The target is the archaeal UPF0179 protein DRN89_00065: MSEKKITTFVGEAQAIEGLTFVFVGKTTECDECKLKPVCIDNLEKGRVYRVVSVKDKVHSCPIHKDHVRLVEVEIAPIDVLIDPNLAYEGAIITFTPLLCHEERCKYYRYCHPPGLNPGEKCRIIKVKKKVQCPIDGVLMKATVIPQL

The starting binder is a nanobody, numbered sequentially along its chain: QVQLQESGGGLVQAGGSLRLSCAASGSIYNIKAMGWYRQAPGKEREFVAGITNIRSTKYADSVKGRFTISRDNAKNTVYLQMNSLKPEDTAVYYCAVAEGYPGDDFDFDLDDMDYWGQGTQVTVSS

A model of the two together, with the target as the first chain:
Amino acid sequence: MSEKKITTFVGEAQAIEGLTFVFVGKTTECDECKLKPVCIDNLEKGRVYRVVSVKDKVHSCPIHKDHVRLVEVEIAPIDVLIDPNLAYEGAIITFTPLLCHEERCKYYRYCHPPGLNPGEKCRIIKVKKKVQCPIDGVLMKATVIPQL
Amino acid sequence: QVQLQESGGGLVQAGGSLRLSCAASGSIYNIKAMGWYRQAPGKEREFVAGITNIRSTKYADSVKGRFTISRDNAKNTVYLQMNSLKPEDTAVYYCAVAEGYPGDDFDFDLDDMDYWGQGTQVTVSS
Repeated sequence: MSEKKITTFVGEAQAIEGLTFVFVGKTTECDECKLKPVCIDNLEKGRVYRVVSVKDKVHSCPIHKDHVRLVEVEIAPIDVLIDPNLAYEGAIITFTPLLCHEERCKYYRYCHPPGLNPGEKCRIIKVKKKVQCPIDGVLMKATVIPQL
Repeated sequence: QVQLQESGGGLVQAGGSLRLSCAASGSIYNIKAMGWYRQAPGKEREFVAGITNIRSTKYADSVKGRFTISRDNAKNTVYLQMNSLKPEDTAVYYCAVAEGYPGDDFDFDLDDMDYWGQGTQVTVSS
């Protein structure tokens, strides 16, 4: 439901409630920036975050051509395909997708989601619907939150 | 659980305008996208217009320039302004919501919409 809120700075284009982004890490310009503890060091590279509130405070940033804006974010829930036998809301499971190579599959991103690696634990927050995988049979579309 | 309530349909003469609205309520953790679809008698349901949580919009070719989609994130409400209506626009219009967190693109495929409204009739007389 509600997750730990993290205060950070994002570019103005990302300062929209509900927007999700993958945190890709820092550039070398960030190493000497006074905002680094709040902008970079508080986020985990490769995770998906969701903007939950946008604040009035702004600062100049050499990376973003406009400026950065203070926001609150949470680790974003992620849509995945899981074993239907494990698909119970509230359950904590280990993410173990079939790692197939078919990039043209409409479900490719549900087996290779941003922000969640195979072998990581996650909590199921929503069970959606069954889908038919031509390789792995019936799978369940679900929404999960990484348990870090 | 999740309810979508459409309003604003009705009877209008060709060349006229209508504004549809759809409010989403219930247990929704994140609205990734909201869209409008329509189904005329004897035809398959088709995409009309959609808008994402970052306000990126998409329109069917048949409505571009005449229809405008917008959303109010605070109210979880989507609007469809329909101008220059034609008899070919006559259909039941359905609101739909996709819940979740994206990949880069959202193409408004019918199978990717999670919740559907009951529909509202739009009739355009010649």

All structures and binding outcomes here are computed rather than measured.

The first variant carries D114E in the binder's CDR3 loop, where D114 rests against target K128 and forms a salt bridge with it. Predicted association is less favorable than for the starting design, so aspartate stays. The variant cannot be placed reliably on the target. Since the charge is unchanged, glutamate's extra length may be the problem.

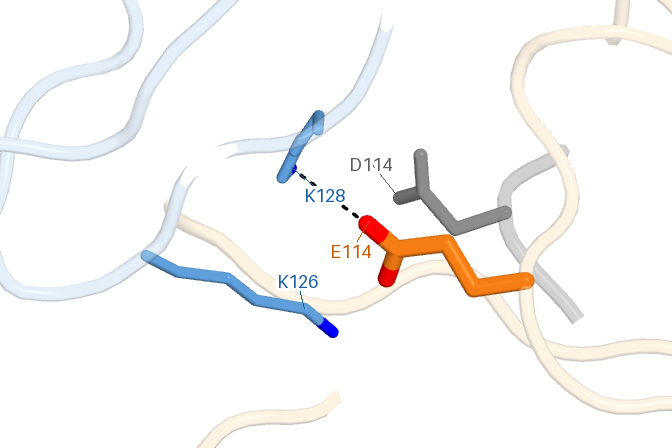
D114E beside target K126 and K128, with the old side chain in gray, the new one in orange and target residues in blue. Throughout, dashed lines are the polar contacts of just the one model drawn; the text goes by what most predictions agree on, which may be fewer bonds.

In CDR2, I54V trims a side chain that leans on target L19. The mutation leaves predicted affinity about where it was and is not kept. The model gives no dependable view of the new contacts, but valine may be hydrophobic enough to stand in for isoleucine.

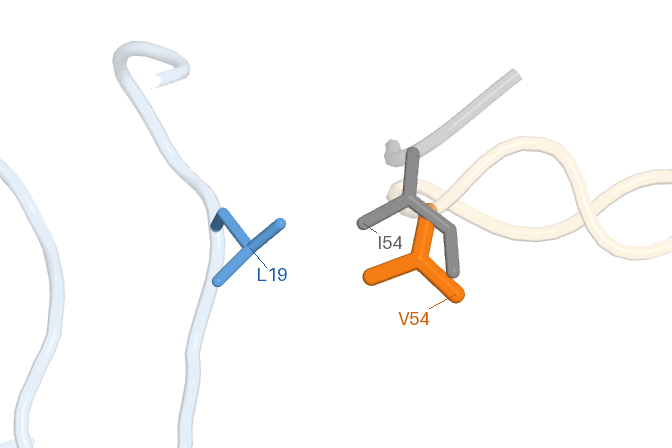
I54V next to target L19.

S27T adds a methyl group to a CDR1 serine that only grazes target K126. It looks neutral for predicted binding, and serine stays. The threonine finds no lasting partner. Elsewhere, the backbone of binder Y101 gains a hydrogen bond to target D79 while binder N30 loses contact with target R50, changes that may offset each other.

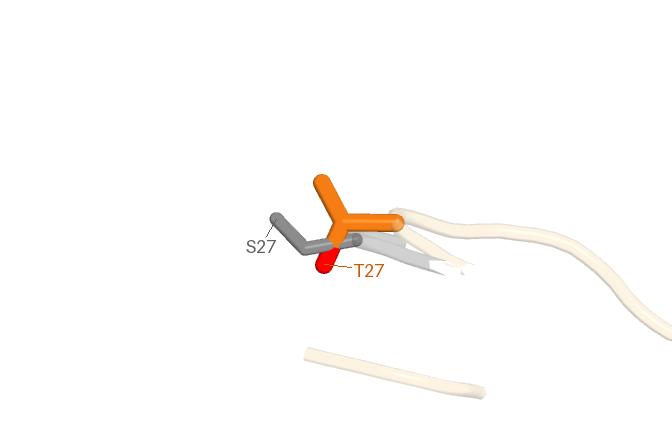
S27T, with no target residue near enough to draw.

G100M puts a side chain on a CDR3 glycine that has only slight contact with target D79. Here predicted binding improves, making this the best design so far. Methionine settles against target P77 and D79, and its backbone hydrogen-bonds to that of D79.

The surroundings shift too. Binder Y29, Y101 and P102 gain contacts with target M1, Y110 and R109, respectively. Y101 leaves target T20, and the hydrogen bonds from Y29 to target T143 and from binder E99 to target K128 disappear. The benefit plausibly comes from filling space that glycine left empty and reseating the loop.

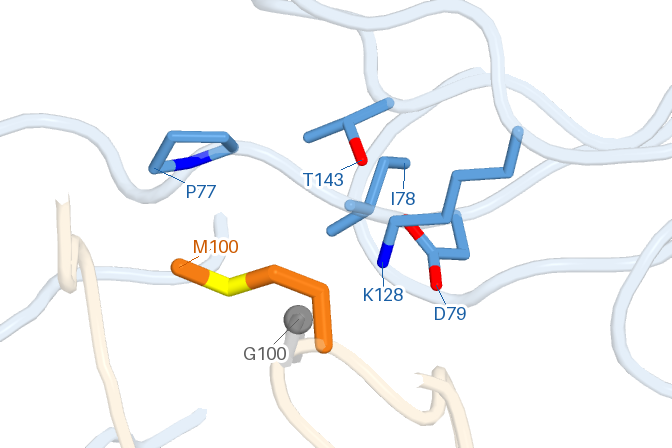
G100M among target P77, I78, D79, K128 and T143.

Building on G100M, D105Q removes the charge from a CDR3 residue that lies against target R109 in a salt bridge. Modelled association is on par with the best design so far, which keeps D105. Glutamine makes no steady contact, and binder M100 loses its packing against target D79. This salt bridge seems dispensable, perhaps because water competes well for both charges.

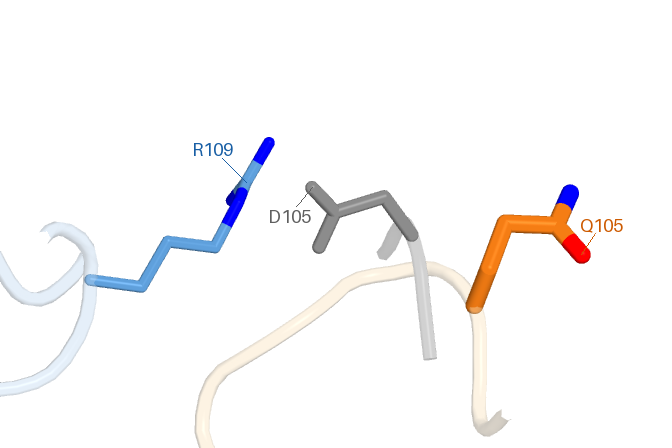
D105Q beside target R109.

D111Q makes the same swap further along CDR3. Binder D111 pairs with the charge of target K106, and its backbone hydrogen-bonds to target K129 and K141. The mutation severely compromises predicted affinity and is dropped. No trustworthy bound structure emerges, but the salt bridge may be what holds this stretch of backbone in position for its hydrogen bonds.

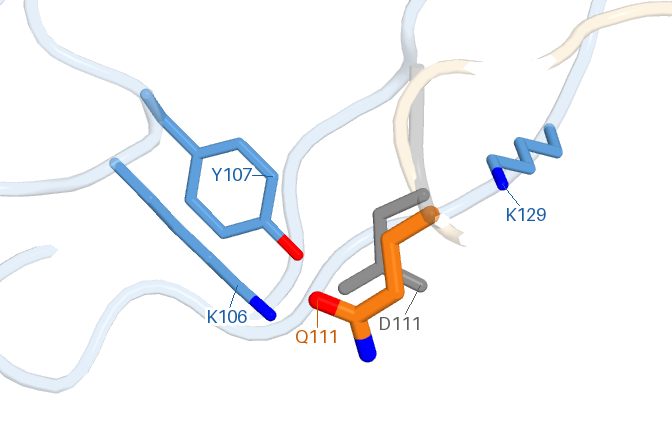
D111Q laid onto the earlier design's pose, near target K106, Y107 and K129.

At the end of CDR3, Y115L replaces a tyrosine that hydrogen-bonds to target K126. This appears to hurt computed binding, so tyrosine remains. The variant's placement is uncertain, though a likely explanation is that leucine has neither the reach nor a polar group to engage the lysine.

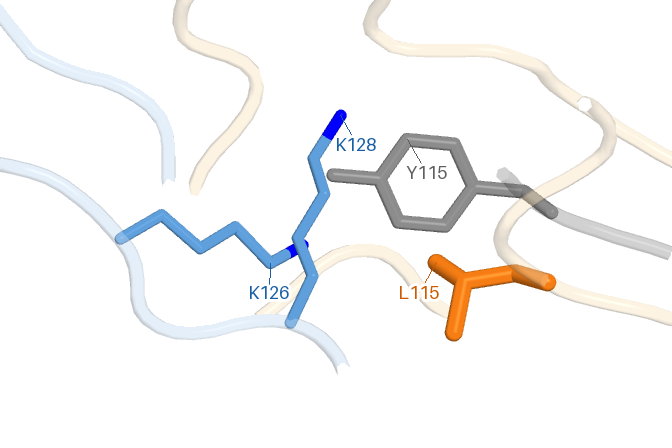
Y115L near target K126 and K128.

D112L exchanges a CDR3 aspartate, hydrogen-bonded to target Y110, for a hydrophobic residue. Predicted binding improves, and G100M/D112L becomes the best design so far. Leucine nestles against target K106, Y107 and Y110. Binder D109 gains packing and a salt bridge with K106, and binder E99 recovers its backbone hydrogen bond to target K128, although binder D111 loses its bond to target K141. Two aromatic rings and the hydrocarbon stem of a lysine probably suit leucine better than a carboxylate.

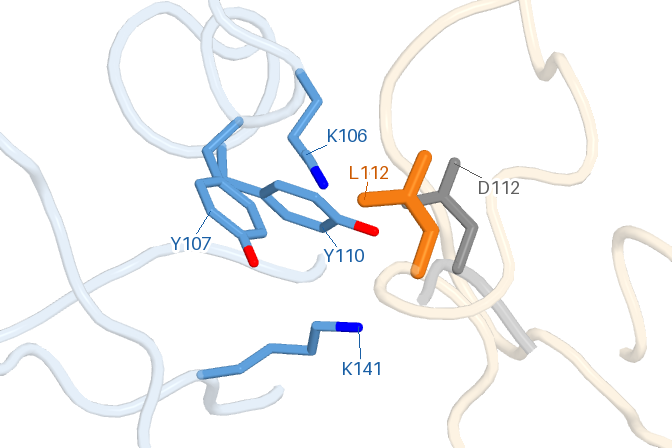
D112L among target K106, Y107, Y110 and K141.

G103E introduces an acid at a CDR3 glycine that just brushes target R109. For this binder, predicted association roughly matches the best design so far, and the mutation is not adopted. Glutamate does contact R109 and form a salt bridge. However, binder E99 and M100 lose their backbone hydrogen bonds to target K128 and D79, binder Y101 comes off R109, and E99 ends up near the like charge of D79. These costs may cancel the gain.

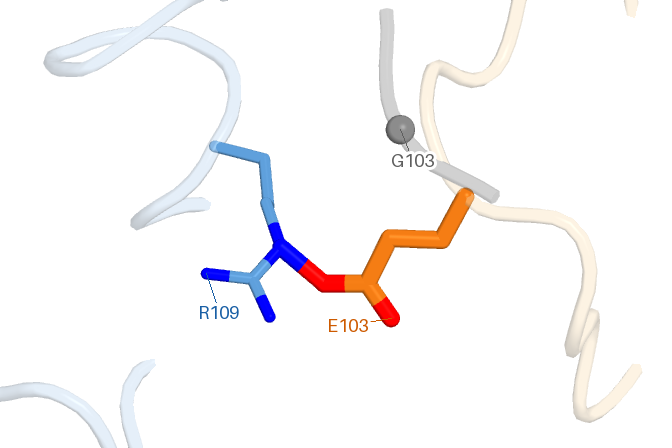
G103E beside target R109.

E99L alters a CDR3 glutamate that forms salt bridges with target K126 and K128, plus a backbone hydrogen bond to K128. The mutation sharply lowers predicted affinity and is discarded. The model cannot settle on a bound arrangement, but leucine would presumably leave the two lysines short of an important countercharge.

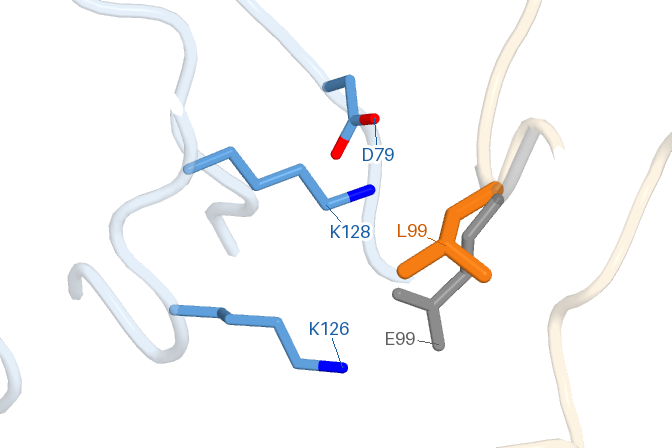
E99L laid onto the earlier design's pose, with target D79, K126 and K128.

L112G strips away the binder side chain that sits against target K106, Y107 and Y110. Modelled binding suffers, so leucine is retained. Glycine makes only glancing contact with target Y110 and K141, and binder D105 and D109 lose their packing against target R109 and K106. This suggests that leucine contributes useful packing of its own, beyond any benefit of removing the original aspartate.

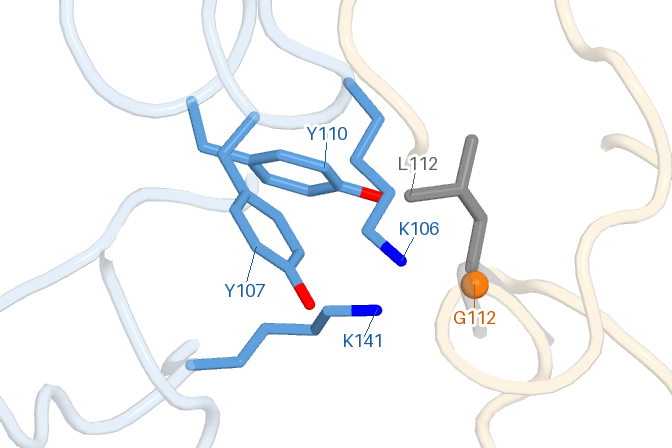
L112G with target K106, Y107, Y110 and K141.

D114I returns to binder D114, which now lies against target K128 and forms salt bridges with both K128 and K141, while sitting close to the negative charge of target D79. Predicted binding worsens greatly, and aspartate stays. There is no reliable structure to inspect, but losing the salt bridges probably outweighs any relief from repulsion.

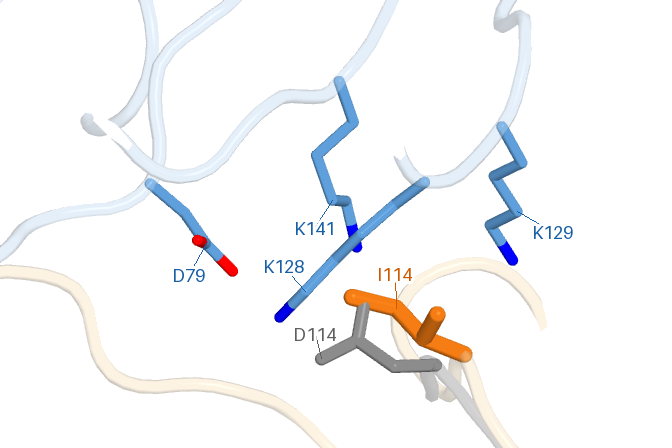
D114I laid onto the earlier design's pose, near target D79, K128, K129 and K141.

D114R reverses the charge of that same aspartate, beside target K128, K141 and D79. Predicted association is strongly disfavored relative to the best design so far, which stands unchanged. The bound geometry is again unresolved. Arginine could in principle pair with D79, but its bulk and repulsion from the lysines likely dominate. Together, the substitutions at 114 suggest a need for both negative charge and a short side chain.

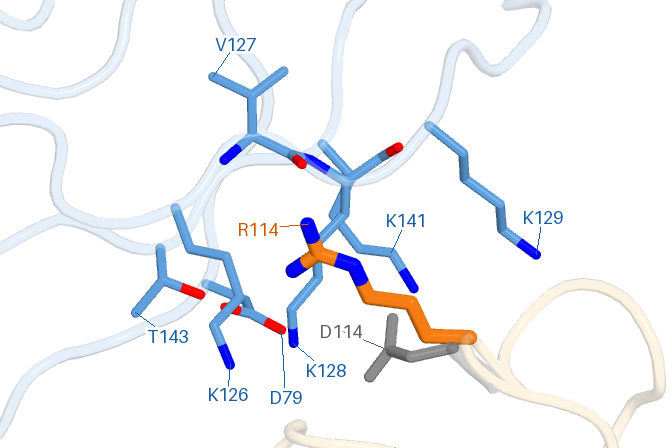
D114R laid onto the earlier design's pose, among target residues including D79, K126, K128, K129 and K141.

E99W places a large aromatic ring where the binder's glutamate bridges target K126 and K128. The mutation cuts predicted affinity steeply and is left behind. Its contacts cannot be assigned with confidence. Tryptophan can stack against lysine, but with both it and leucine faring so poorly, the missing negative charge is the simplest explanation.

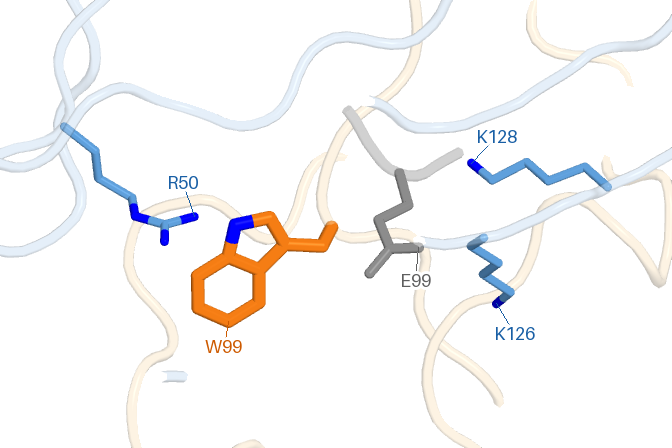
E99W near target R50, K126 and K128.

Y101N shrinks a CDR3 tyrosine that rests on target R109 and Y110. The change looks neutral in the prediction, so tyrosine is kept. Asparagine instead touches target I78 and P114 and hydrogen-bonds to the backbone of target D79. Binder P102 picks up target V22 and V48, and binder D111 packs against target K106. Meanwhile, binder M100 loses contact with target P77, and the backbone hydrogen bonds from M100 to D79 and from binder E99 to target K128 are lost. The loop seems to trade one set of contacts for another of similar worth.

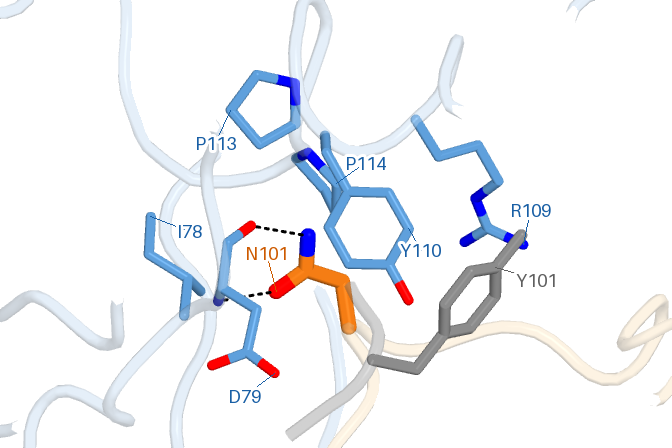
Y101N among target I78, D79, R109, Y110, P113 and P114.

M100N puts a smaller, polar residue in place of the binder methionine that now touches target P77, I78, D79 and T143 and shares a backbone hydrogen bond with D79. Predicted binding improves, and the mutation is carried forward. Asparagine gives up P77 but preserves the other contacts and adds a hydrogen bond to T143. Both side chains offer packing that glycine cannot, and the amide's extra hydrogen bond may explain its advantage over methionine.

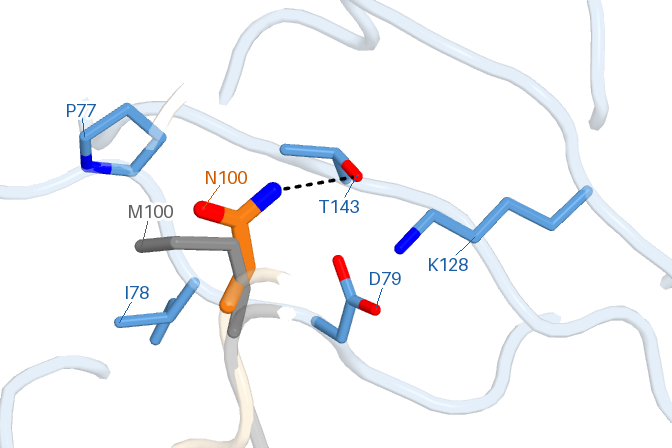
M100N among target P77, I78, D79, K128 and T143.

The best design overall carries G100N/D112L. It is predicted to bind far better than the starting nanobody, with moderate confidence in its modelled interface.

Its sequence is: QVQLQESGGGLVQAGGSLRLSCAASGSIYNIKAMGWYRQAPGKEREFVAGITNIRSTKYADSVKGRFTISRDNAKNTVYLQMNSLKPEDTAVYYCAVAENYPGDDFDFDLDLMDYWGQGTQVTVSS

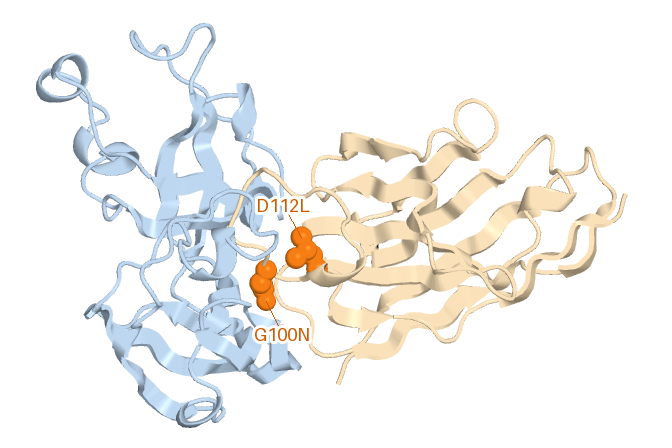
The whole final complex, with the target in pale blue, the binder in pale orange and the side chains of G100N/D112L as orange spheres.

Against this target, the predictions favor an acidic CDR3 facing a lysine-rich surface. The most sensitive binder positions tested are E99, paired with target K126 and K128, D111, paired with K106, and D114, paired with K128 and K141. Binder Y115 supports them with a hydrogen bond to K126. The predictions also favor a hydrophobic side chain such as leucine at 112, against target K106, Y107 and Y110, and one that can both pack and hydrogen-bond at 100, such as asparagine beside target I78, D79 and T143. Binder Y29, N30 and N53 add modelled contacts from the other loops, though their importance is untested.

Binder positions 27, 54, 101, 103 and 105 each tolerate the one substitution tried, and adding or removing a salt bridge to target R109 makes little predicted difference. What the predictions advise against is removing the negative charge at 99, 111 or 114, lengthening the acid at 114, trading Y115 for leucine, or leaving 112 without a side chain.